Shaping a minibinder for the folate-binding protein YgfZ

A surface crowded with arginines poses an awkward chemical problem. Their charged tips are comfortable in water, so a binder that covers them must offer something in return, while also fitting the acidic and nonpolar groups between them. The target here, YgfZ from an unclassified member of the Acidobacteriota, presents such a surface to a 94-residue minibinder. All structures and binding effects described here come from computation, not measurement.

The target sequence, possibly one domain of the protein, is: MLKESYQLADDYTALHESAAIGAVAPRGQIAVAGPDRAAFLHGLLTNDTASLTAGRGCYAAWLTPQGRMLCDLHVLESGDMMLLDVPAADVDAVAARLEQFHFSEDVRIAPLTALRAIWIHGPSAPRMISSVANLAPREGAPYTEKFDAWLQYQNARVELGGVPSVIARIDQLGVPGFVIYADAQHEDEVSAALAAAGALHATPASLDATRLEAAYPIFGIDMTTDTIPLEAGIEDRAISLTKGCYVGQEVIIRVLHRGHGRIARRLVRLQVEGDTPLPGAKAFSGDREVGFMTSAAKSPRLGTLALGYLHRDFVEAGTAVDVQVGDIRARAHVNPPSTS

The starting binder is: MEEIEKIFEEYVELMRKNKGNRRKIMRQLMDILMLEFLNDDDFWDLLLGDDDDDDDEDNLYDLYYGGGGDSDLSDDQLEYFVRKAREFLRKKRQ

Co-folded model of the target and the binder:
């Protein structure tokens, strides 16, 4: 028992000490091309797309007028288009909704159904990418060697193992993370190049454990169409407080000013004593229901972790609650917020 | 304005008839009211409370923003919601 508890899977170790290939959630892509693309998106999304220059990007949400999430997005400005990376289940709906807001703007909107996203995570990911990436002749070699200095959502065109690709830095697991977008016919070639550079393939269990260690929320699991971004704790990376108007802004501003950033419930990470709670498992303080869990995983390093929404009076680090796990209520404690 | 009050009373009736779904119906009603009164400071006082006291129970903060999870509204919570929302709407009629 104790010996097995201390033996770490090779892929889990690789996520923390080397690098491993794997996606935390299925995502799809939409191209927005045309000279008006930045302004078009800027009026819709919660973050500043108007200031993006070639090779830059941001994380954003798209909201209803009531401030509830329709989805989250990685927005990547490549120089000739913006690549939107959205939850895979929402690609067609997002593309259709973008067209509903498209009137006279000079933009073209298309799902990129032939594109695949290959994800690599770990402290060695920058070095491994550098070893297999070739710059186009006009970019110079020194830029690809500095992947560890890339900003979040920084992106460039490269060749990976001879495959034309777009690569972006997106940290999801508390370690350096990168996504490579390539044509589906070349997905195996890109994966093989990364594996030859030393990356392992991560299992869903290792990805989930590392994700819970990082407290990284997934739209479709920890965030839904009932979620306001402030509830999920994504405001710092997803919302510009200095940009002009966007859909749902009034709700966000009212809650920030009047509530001082303390919305009625907040997504927190919890340390749970015992087994993992199921999604939807209720949390209690005495007889009072104070929240519910959205995801959970066993971390080899930290034990049983969960993400869940708790009432604002119970979100302080160290707060004890009881969480339904099967037929019992397990003691759980709210963890401190992740440090960046 | 008379249309909003009619919708409000229809939703109150729906909540009274549909135990187990009161929170969902209340949320639908509040989403409608929010669109109508998005820029109304009194509406935001109803929803979030006064600027001076975030813990004031004379608002709908916890009920609307889900401070208690998925549990349905109790009879007391329903009547509190109805009273506060009706008072707000009567104030706007003037």
């Amino acid at each position: 028992m104790l010996k097995e508890s201390y033996q770490l899977a090779d892929d889990y170790t690789a996520l923390h000490e080397s690098a491993a290939i794997g996606a935390v959630a299925p995502r799809g892509q939409i191209a927005v091309a045309g000279p008006d693309r930045a302004a078009f998106l800027h009026g819709l999304l919660t973050n500043d797309t108007a200031s993006l220059t070639a090779g830059r990007g941001c994380y954003a949400a798209w909201l209803t007028p009531q401030g509830r999430m329709l989805c989250d997005l990685h927005v990547l400005e490549s120089g000739d288009m913006m690549l939107l990376d959205v939850p895979a289940a929402d690609v067609d709906a997002v593309a259709a909704r973008l067209e509903q807001f498209h009137f006279s703007e000079d933009v073209r909107i298309a799902p990129l159904t032939a594109l695949r996203a290959i994800w690599i995570h770990g402290p060695s990911a920058p070095r491994m990418i550098s070893s297999v990436a070739n710059l186009a002749p006009r970019e110079g070699a020194p830029y690809t060697e500095k992947f560890d200095a890339w900003l979040q959502y920084q992106n460039a065109r490269v060749e990976l193992g001879g495959v034309p690709s777009v690569i972006a830095r997106i940290d999801q697991l508390g370690v350096p993370g990168f996504v490579i977008y390539a044509d589906a016919q070349h997905e195996d070639e890109v994966s093989a190049a990364l594996a030859a550079a030393g990356a392992l393939h991560a299992t869903p269990a290792s990805l989930d454990a590392t994700r819970l260690e990082a407290a990284y929320p997934i739209f479709g699991i920890d965030m839904t169409t009932d979620t306001i971004p402030l509830e999920a704790g994504i405001e710092d990376r997803a919302i510009s407080l200095t940009k002009g108007c966007y859909v749902g802004q009034e709700v966000i501003i009212r809650v920030l000013h009047r509530g001082h950033g303390r919305i009625a419930r907040r997504l927190v990470r919890l340390q749970v004593e015992g087994d993992t709670p199921l999604p939807g498992a209720k949390a209690f303080s005495g007889d009072r229901e104070v929240g519910f869990m959205t995801s959970a995983a066993k971390s080899p390093r930290l034990g049983t972790l969960a993400l869940g929404y708790l009432h604002r009076d119970f979100v302080e680090a160290g707060t004890a609650v009881d969480v339904q796990v099967g037929d019992i209520r397990a003691r759980a404690h709210v963890n401190p917020p992740s440090t960046s | 304005m008379e249309e909003i009050e009619k919708i409000f009373e229809e939703y109150v009736e729906l909540m009274r008839k549909n135990k187990g779904n009161r929170r969902k119906i209340m949320r639908q009603l509040m989403d409608i009211l929010m669109l109508e009164f998005l820029n109304d400071d009194d509406f935001w006082d109803l929803l979030l409370g006064d600027d001076d006291d975030d813990d004031d129970e004379d608002n709908l903060y916890d009920l609307y923003y889900g401070g208690g999870g998925d549990s349905d509204l109790s009879d007391d919570q329903l009547e509190y919601f109805v009273r506060k929302a009706r008072e707000f709407l009567r104030k706007k009629r003037q």

Each variant is made from the working design, the best so far, and compared with it. Its swaps carry forward only if it comes out ahead.

What happens with R27K/D31S/D41H/L48Y, spread over binder helices 2 and 3? The variant scores below the working design. Binder Arg27, Asp31 and Asp41 originally form salt bridges with target Asp226, Arg68 and Arg254, respectively, while binder Leu48 rests against target Arg254, Val255 and Arg258. Removing two acids from this basic surface is a plausible cost, but the variant cannot be placed reliably, so its new contacts are unknown.

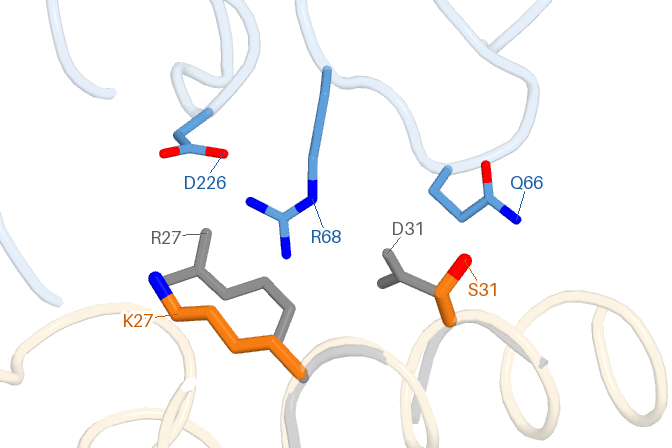
D31S and R27K are laid onto the earlier pose, with old side chains gray, new ones orange, and target Gln66, Arg68 and Asp226 blue. Throughout, dashed lines are the polar contacts of just the one model drawn; the text counts only contacts that most of the models share.

How does L35I/D50A/Y64F/Y65L fare? It is far inferior by the score. In the working design, Leu35 of helix 2 meets target Pro65 and Gln66, and the binder's loop residue Asp50 has no lasting partner. On binder helix 5, Tyr64 hydrogen-bonds to target Arg68 and Tyr65 leans on target Ile228. The swaps remove both hydroxyls and reshape the nonpolar surface, but no dependable arrangement emerges to show which change matters.

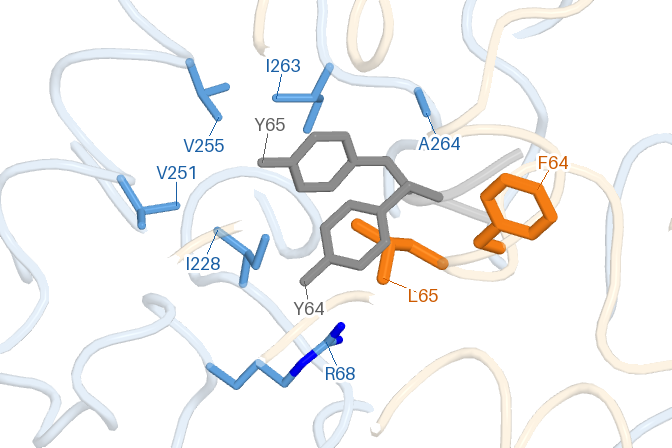
Y65L and Y64F appear with target Arg68, Ile228, Val251, Val255, Ile263 and Ala264.

What does W44D/G49W/D62N/Y65L do? It is expected to hurt greatly, and the binder's placement becomes uncertain. Trp44 of binder helix 3 originally lies against target Val251 and Arg254, a surface that a small aspartate is unlikely to cover. Asparagine at binder position 62 removes the charge that pairs with target Arg312, the binder's Tyr65 ring goes, and a bulky tryptophan replaces a loop glycine near target Arg258. Any of these could contribute.

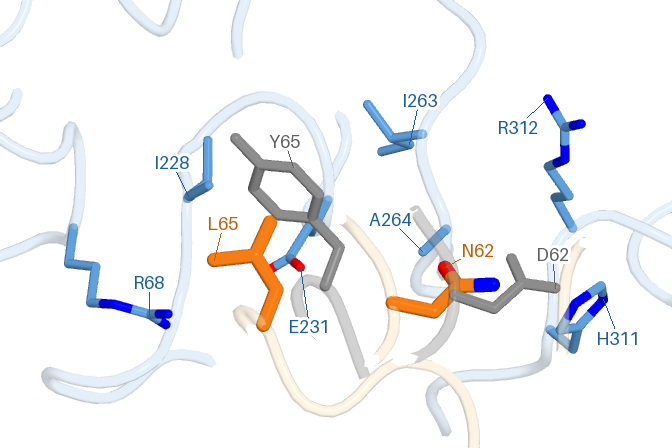
Y65L and D62N are shown among target residues including Arg68, Ile228, His311 and Arg312.

Where does L38N/D45W land? It comes out far behind in the prediction, with no trustworthy bound structure. The binder's loop residue Leu38 starts against target Glu250, and Asp45 of its helix 3 pairs with target Arg258. Asparagine makes the first position polar, while tryptophan makes the second large and neutral. Lost packing or crowding could be responsible.

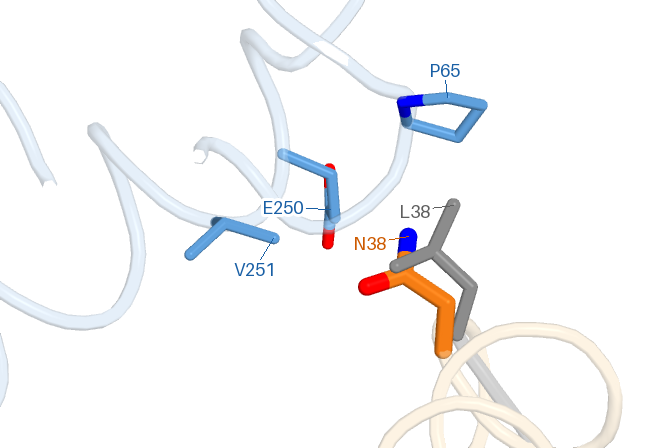
L38N is laid onto the earlier pose beside target Pro65, Glu250 and Val251.

And W44K/D45I, two neighbors on binder helix 3? This variant scores far below the working design. Lysine puts a positive charge where the tryptophan ring meets target Val251 and Arg254, and isoleucine removes the acid facing target Arg258. The new geometry is unresolved, but repulsion from these arginines, along with the loss of the ring, is a reasonable inference.

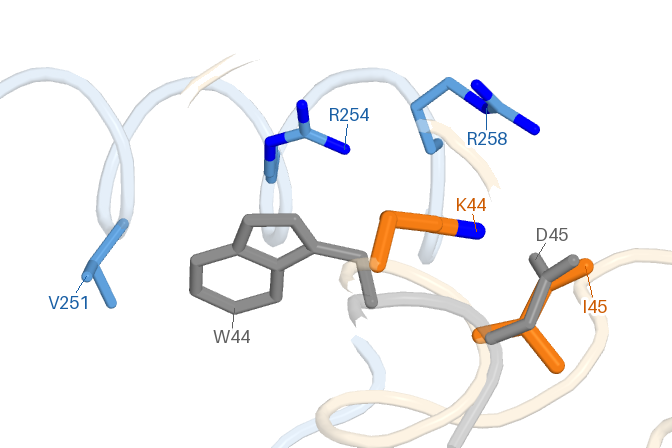
W44K and D45I are drawn with target Val251, Arg254 and Arg258.

What follows from R27Y/W44Q? The pair is much inferior by the score and has no reliable placement. Tyrosine cannot reproduce binder Arg27's salt bridge to target Asp226, and glutamine offers target Val251 and Arg254 no broad ring. Three different replacements of binder Trp44 now accompany large setbacks. That suggests the ring matters, although it never changes alone.

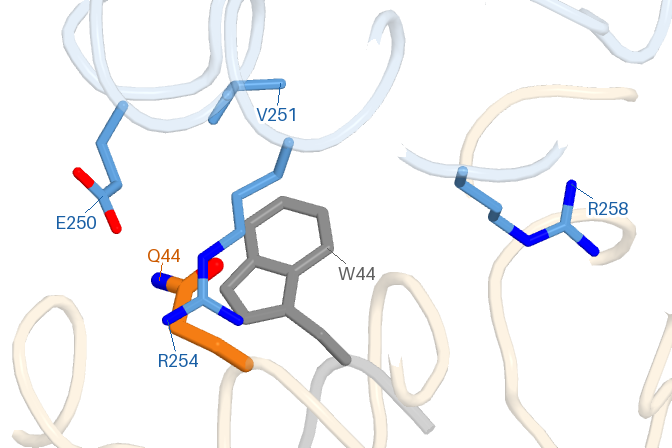
W44Q is shown beside target Glu250, Val251, Arg254 and Arg258.

How does L35M/D45V/Y61A/D70G compare? It scores about level with the working design, which stays in place. Binder Met35 keeps the contacts with target Pro65 and Gln66, Val45 gives up the salt bridge to target Arg258, and Gly70 loses only glancing contacts. On helix 5, binder Ala61 merely grazes target Ala264, whereas tyrosine hydrogen-bonds to the target backbone at Arg262, Ile263 and Ala264. Elsewhere, binder Tyr65 gains target Ile263, and binder Asp31 loses its hydrogen bond to target Gln66. The lost polar bonds seem dispensable in this combination, perhaps because water makes similar ones.

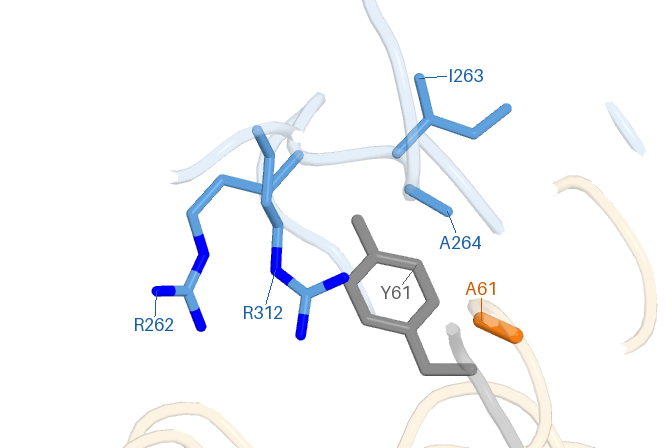
Y61A appears with target Arg262, Ile263, Ala264 and Arg312.

What is the effect of D41R/G66Q? The prediction puts it far behind. Asp41 of binder helix 3 pairs with target Arg254, so arginine there probably turns attraction into repulsion. Glutamine also adds bulk and restricts the binder loop where Gly66 skims target Arg265. Neither swap is tried alone, and no credible bound structure separates the explanations.

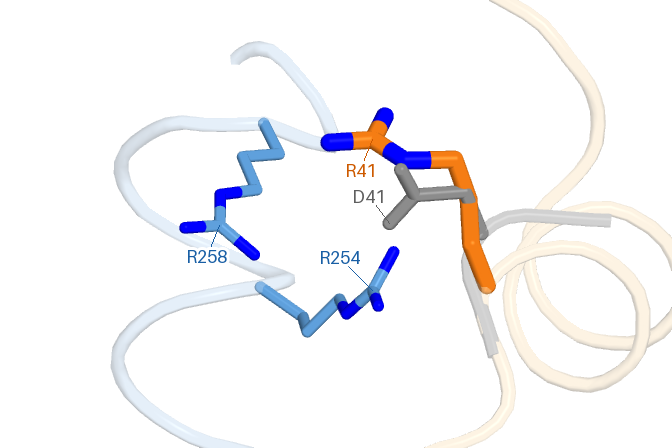
D41R is drawn with target Arg254 and Arg258.

What comes of L38F/L48Q? It scores below the working design. Binder Phe38 still meets target Glu250, but Gln48 retains only target Arg258, losing leucine's contacts with Arg254 and Val255. The binder shifts, its Leu35 leaves target Gln66, and its Tyr61 loses hydrogen bonds to target Arg262 and Ile263. Either the larger ring or the more polar glutamine may disturb how the binder sits.

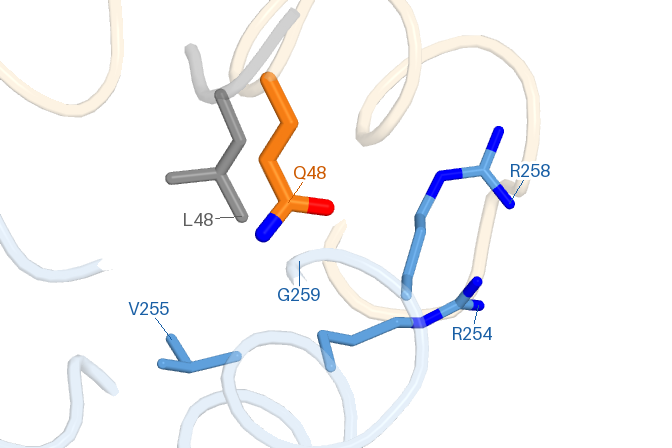
L48Q is shown with target Arg254, Val255, Arg258 and Gly259.

How does L38V/Y61F turn out? It comes out ahead in the prediction and becomes the working design. Binder Val38 keeps the contact with target Glu250. Lacking a hydroxyl, binder Phe61 gives up the hydrogen bonds to the target backbone and settles against target Val255 and Ile263, which plausibly suit a nonpolar ring. Binder Asp62 exchanges its hydrogen bond to target His311 for a salt bridge to Arg262, while binder Asp58 takes over target His311. Binder Asn39 gains a backbone hydrogen bond with target Arg254, and binder Leu35 loses target Gln66. The credit belongs to the pair of swaps.

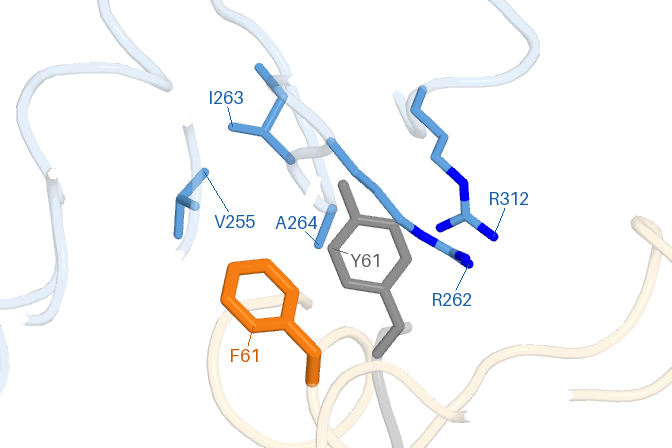
Y61F appears among target Val255, Arg262, Ile263, Ala264 and Arg312.

What about G68L, in the binder loop after helix 5? It is superior by the score and is carried forward. Glycine only brushes target Arg265 and Phe292, whereas leucine nestles against Arg265, Val290, Gly291 and His311 on the target's strands. Binder Asn59 also gains a hydrogen bond to target Arg262. Because this swap stands alone, the gain is its own, probably from covering surface that glycine leaves open.

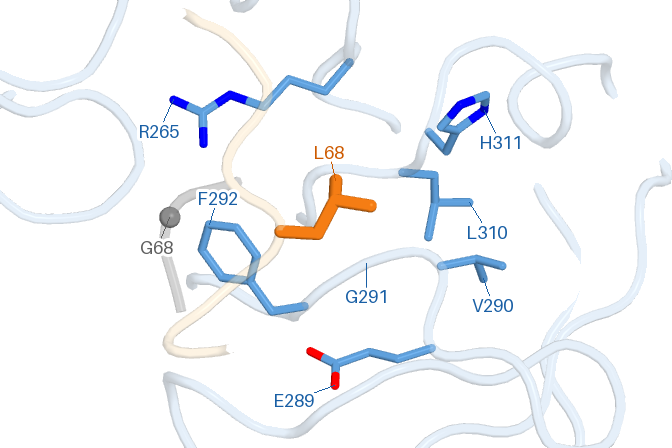
G68L is shown with the old binder laid onto the new pose, near target Arg265, Val290, Gly291 and His311.

Where does V38Y/D40Q/L48H/L68W stand? It is inferior to the working design by the score. Binder Trp68 keeps leucine's partners and adds target Glu289, Phe292 and Leu310, while binder His48 meets target Gly259 instead of Arg258. Binder Tyr38 stays on target Glu250, and Gln40 remains at the fringe of target Arg254. Binder Glu57 and Asp58 gain bonds to target Arg312, but binder Asn59 and Ser71 lose their hydrogen bonds. These mixed changes give no clear cause, and they show that wider contact need not mean better predicted binding.

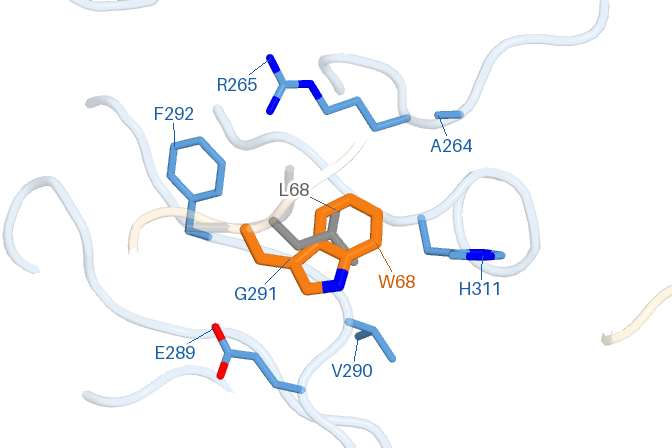
L68W is drawn with target residues including Arg265, Glu289, Val290, Phe292 and His311.

What does M34V/N39H/L60I/A85G bring? It scores above the working design, and all four swaps are kept. Val34 on binder helix 2 meets target Gln66, as methionine does. In the following loop, His39 preserves the backbone hydrogen bond with target Arg254 and adds packing against target Glu250. Binder positions 60 and 85, on helices 5 and 6, have no persistent target contact before or after, and binder Ser71 loses its hydrogen bond to target Glu289. Histidine's added contact is a possible explanation, but no variant isolates it.

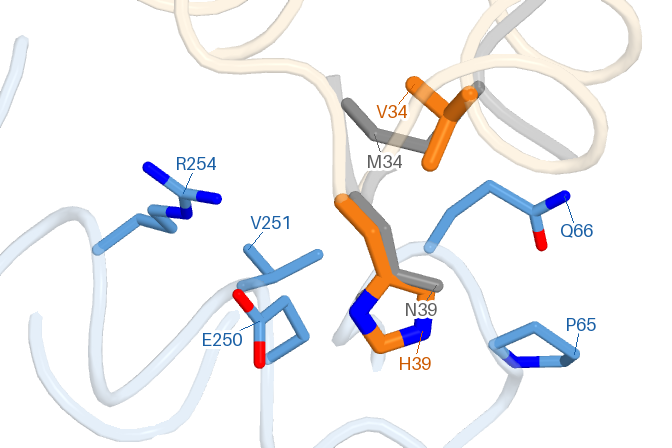
N39H and M34V appear with target Pro65, Gln66, Glu250, Val251 and Arg254.

How does the loop swap L68V perform? It makes little difference to the score, so leucine stays. Valine reaches the same target residues, Arg265, Val290, Gly291 and His311, although binder Phe61 loses a contact that it has by now with target Ala264. The strand patch appears to accept either branched nonpolar side chain.

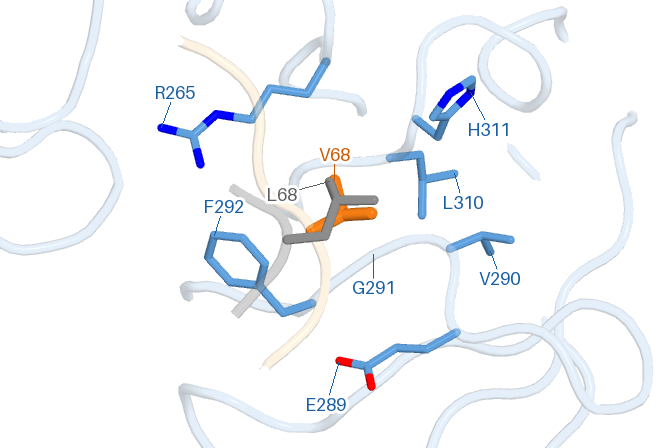
L68V is shown against target residues including Arg265, Val290, Gly291 and His311.

What results from R27G/D31N/L35M/D70G? The variant comes out far behind in the prediction. Binder Gly27 loses arginine's salt bridge to target Asp226, its hydrogen bond to the Thr225 backbone and its packing against Arg68, and glycine may also loosen helix 2. Binder Asn31 keeps a backbone hydrogen bond with target Gln66 but loses the packing there. Binder Leu68 gains target Phe292, while Phe61 loses target Ala264. Since L35M and D70G also occur in an earlier variant that scores level, suspicion falls on binder positions 27 and 31.

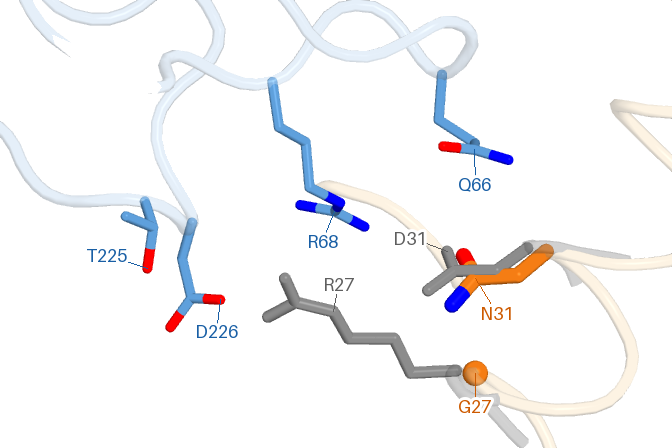
R27G and D31N are drawn with target Gln66, Arg68, Thr225 and Asp226.

What does L35F do on binder helix 2? It is expected neither to help nor to hurt appreciably, and it is not kept. Phenylalanine rests on target Pro65 just as leucine does, while binder Phe61 loses target Ala264. The larger ring finds no new partner, which may explain the level result.

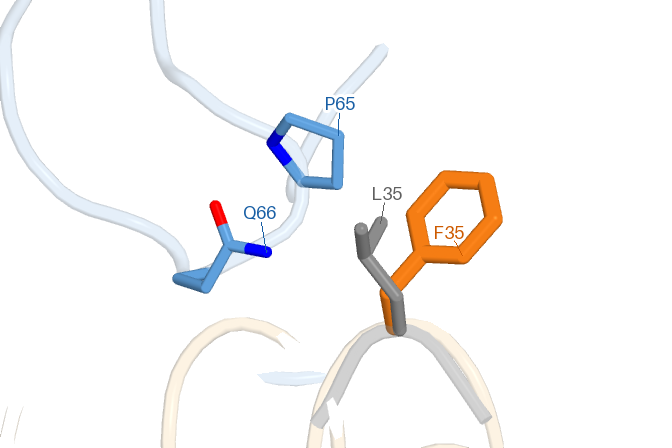
L35F appears beside target Pro65 and Gln66.

The best design overall carries M34V/L38V/N39H/L60I/Y61F/G68L/A85G. It scores far above the start, and its interface is predicted with confidence. Its sequence is: MEEIEKIFEEYVELMRKNKGNRRKIMRQLMDILVLEFVHDDDFWDLLLGDDDDDDDEDNIFDLYYGGLGDSDLSDDQLEYFVRKGREFLRKKRQ

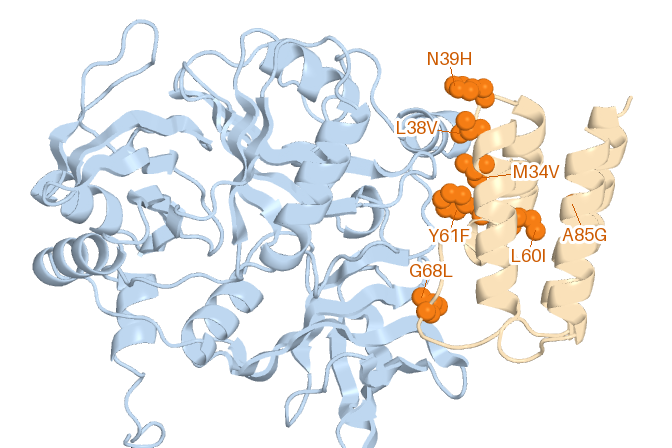
The whole final complex shows the target in pale blue and the binder in pale orange, with side chains that differ from the start as orange spheres.

For this target, the predictions favor nonpolar packing bordered by well-placed charges. The clearest evidence supports leucine or valine at binder position 68, against the target's strands. Also favored, though only tested alongside other swaps, are binder Trp44 against target Val251 and Arg254, binder Phe61 against target Val255 and Ile263, and binder Val38 and His39 beside target Glu250. The best design keeps Leu48, Tyr64 and Tyr65, while its position 35 tolerates several nonpolar side chains.

Among the charges, the predictions favor keeping binder Arg27 opposite target Asp226, Asp41 opposite target Arg254, Asp62 with target Arg262 and Arg312, and Asp31 beside target Gln66. The salt bridge from binder Asp45 appears more negotiable. The changes to avoid, judging from combined swaps, are new positive charges facing target Arg254, polar replacements for binder Trp44 or Leu48, and loss of the arginine at binder position 27.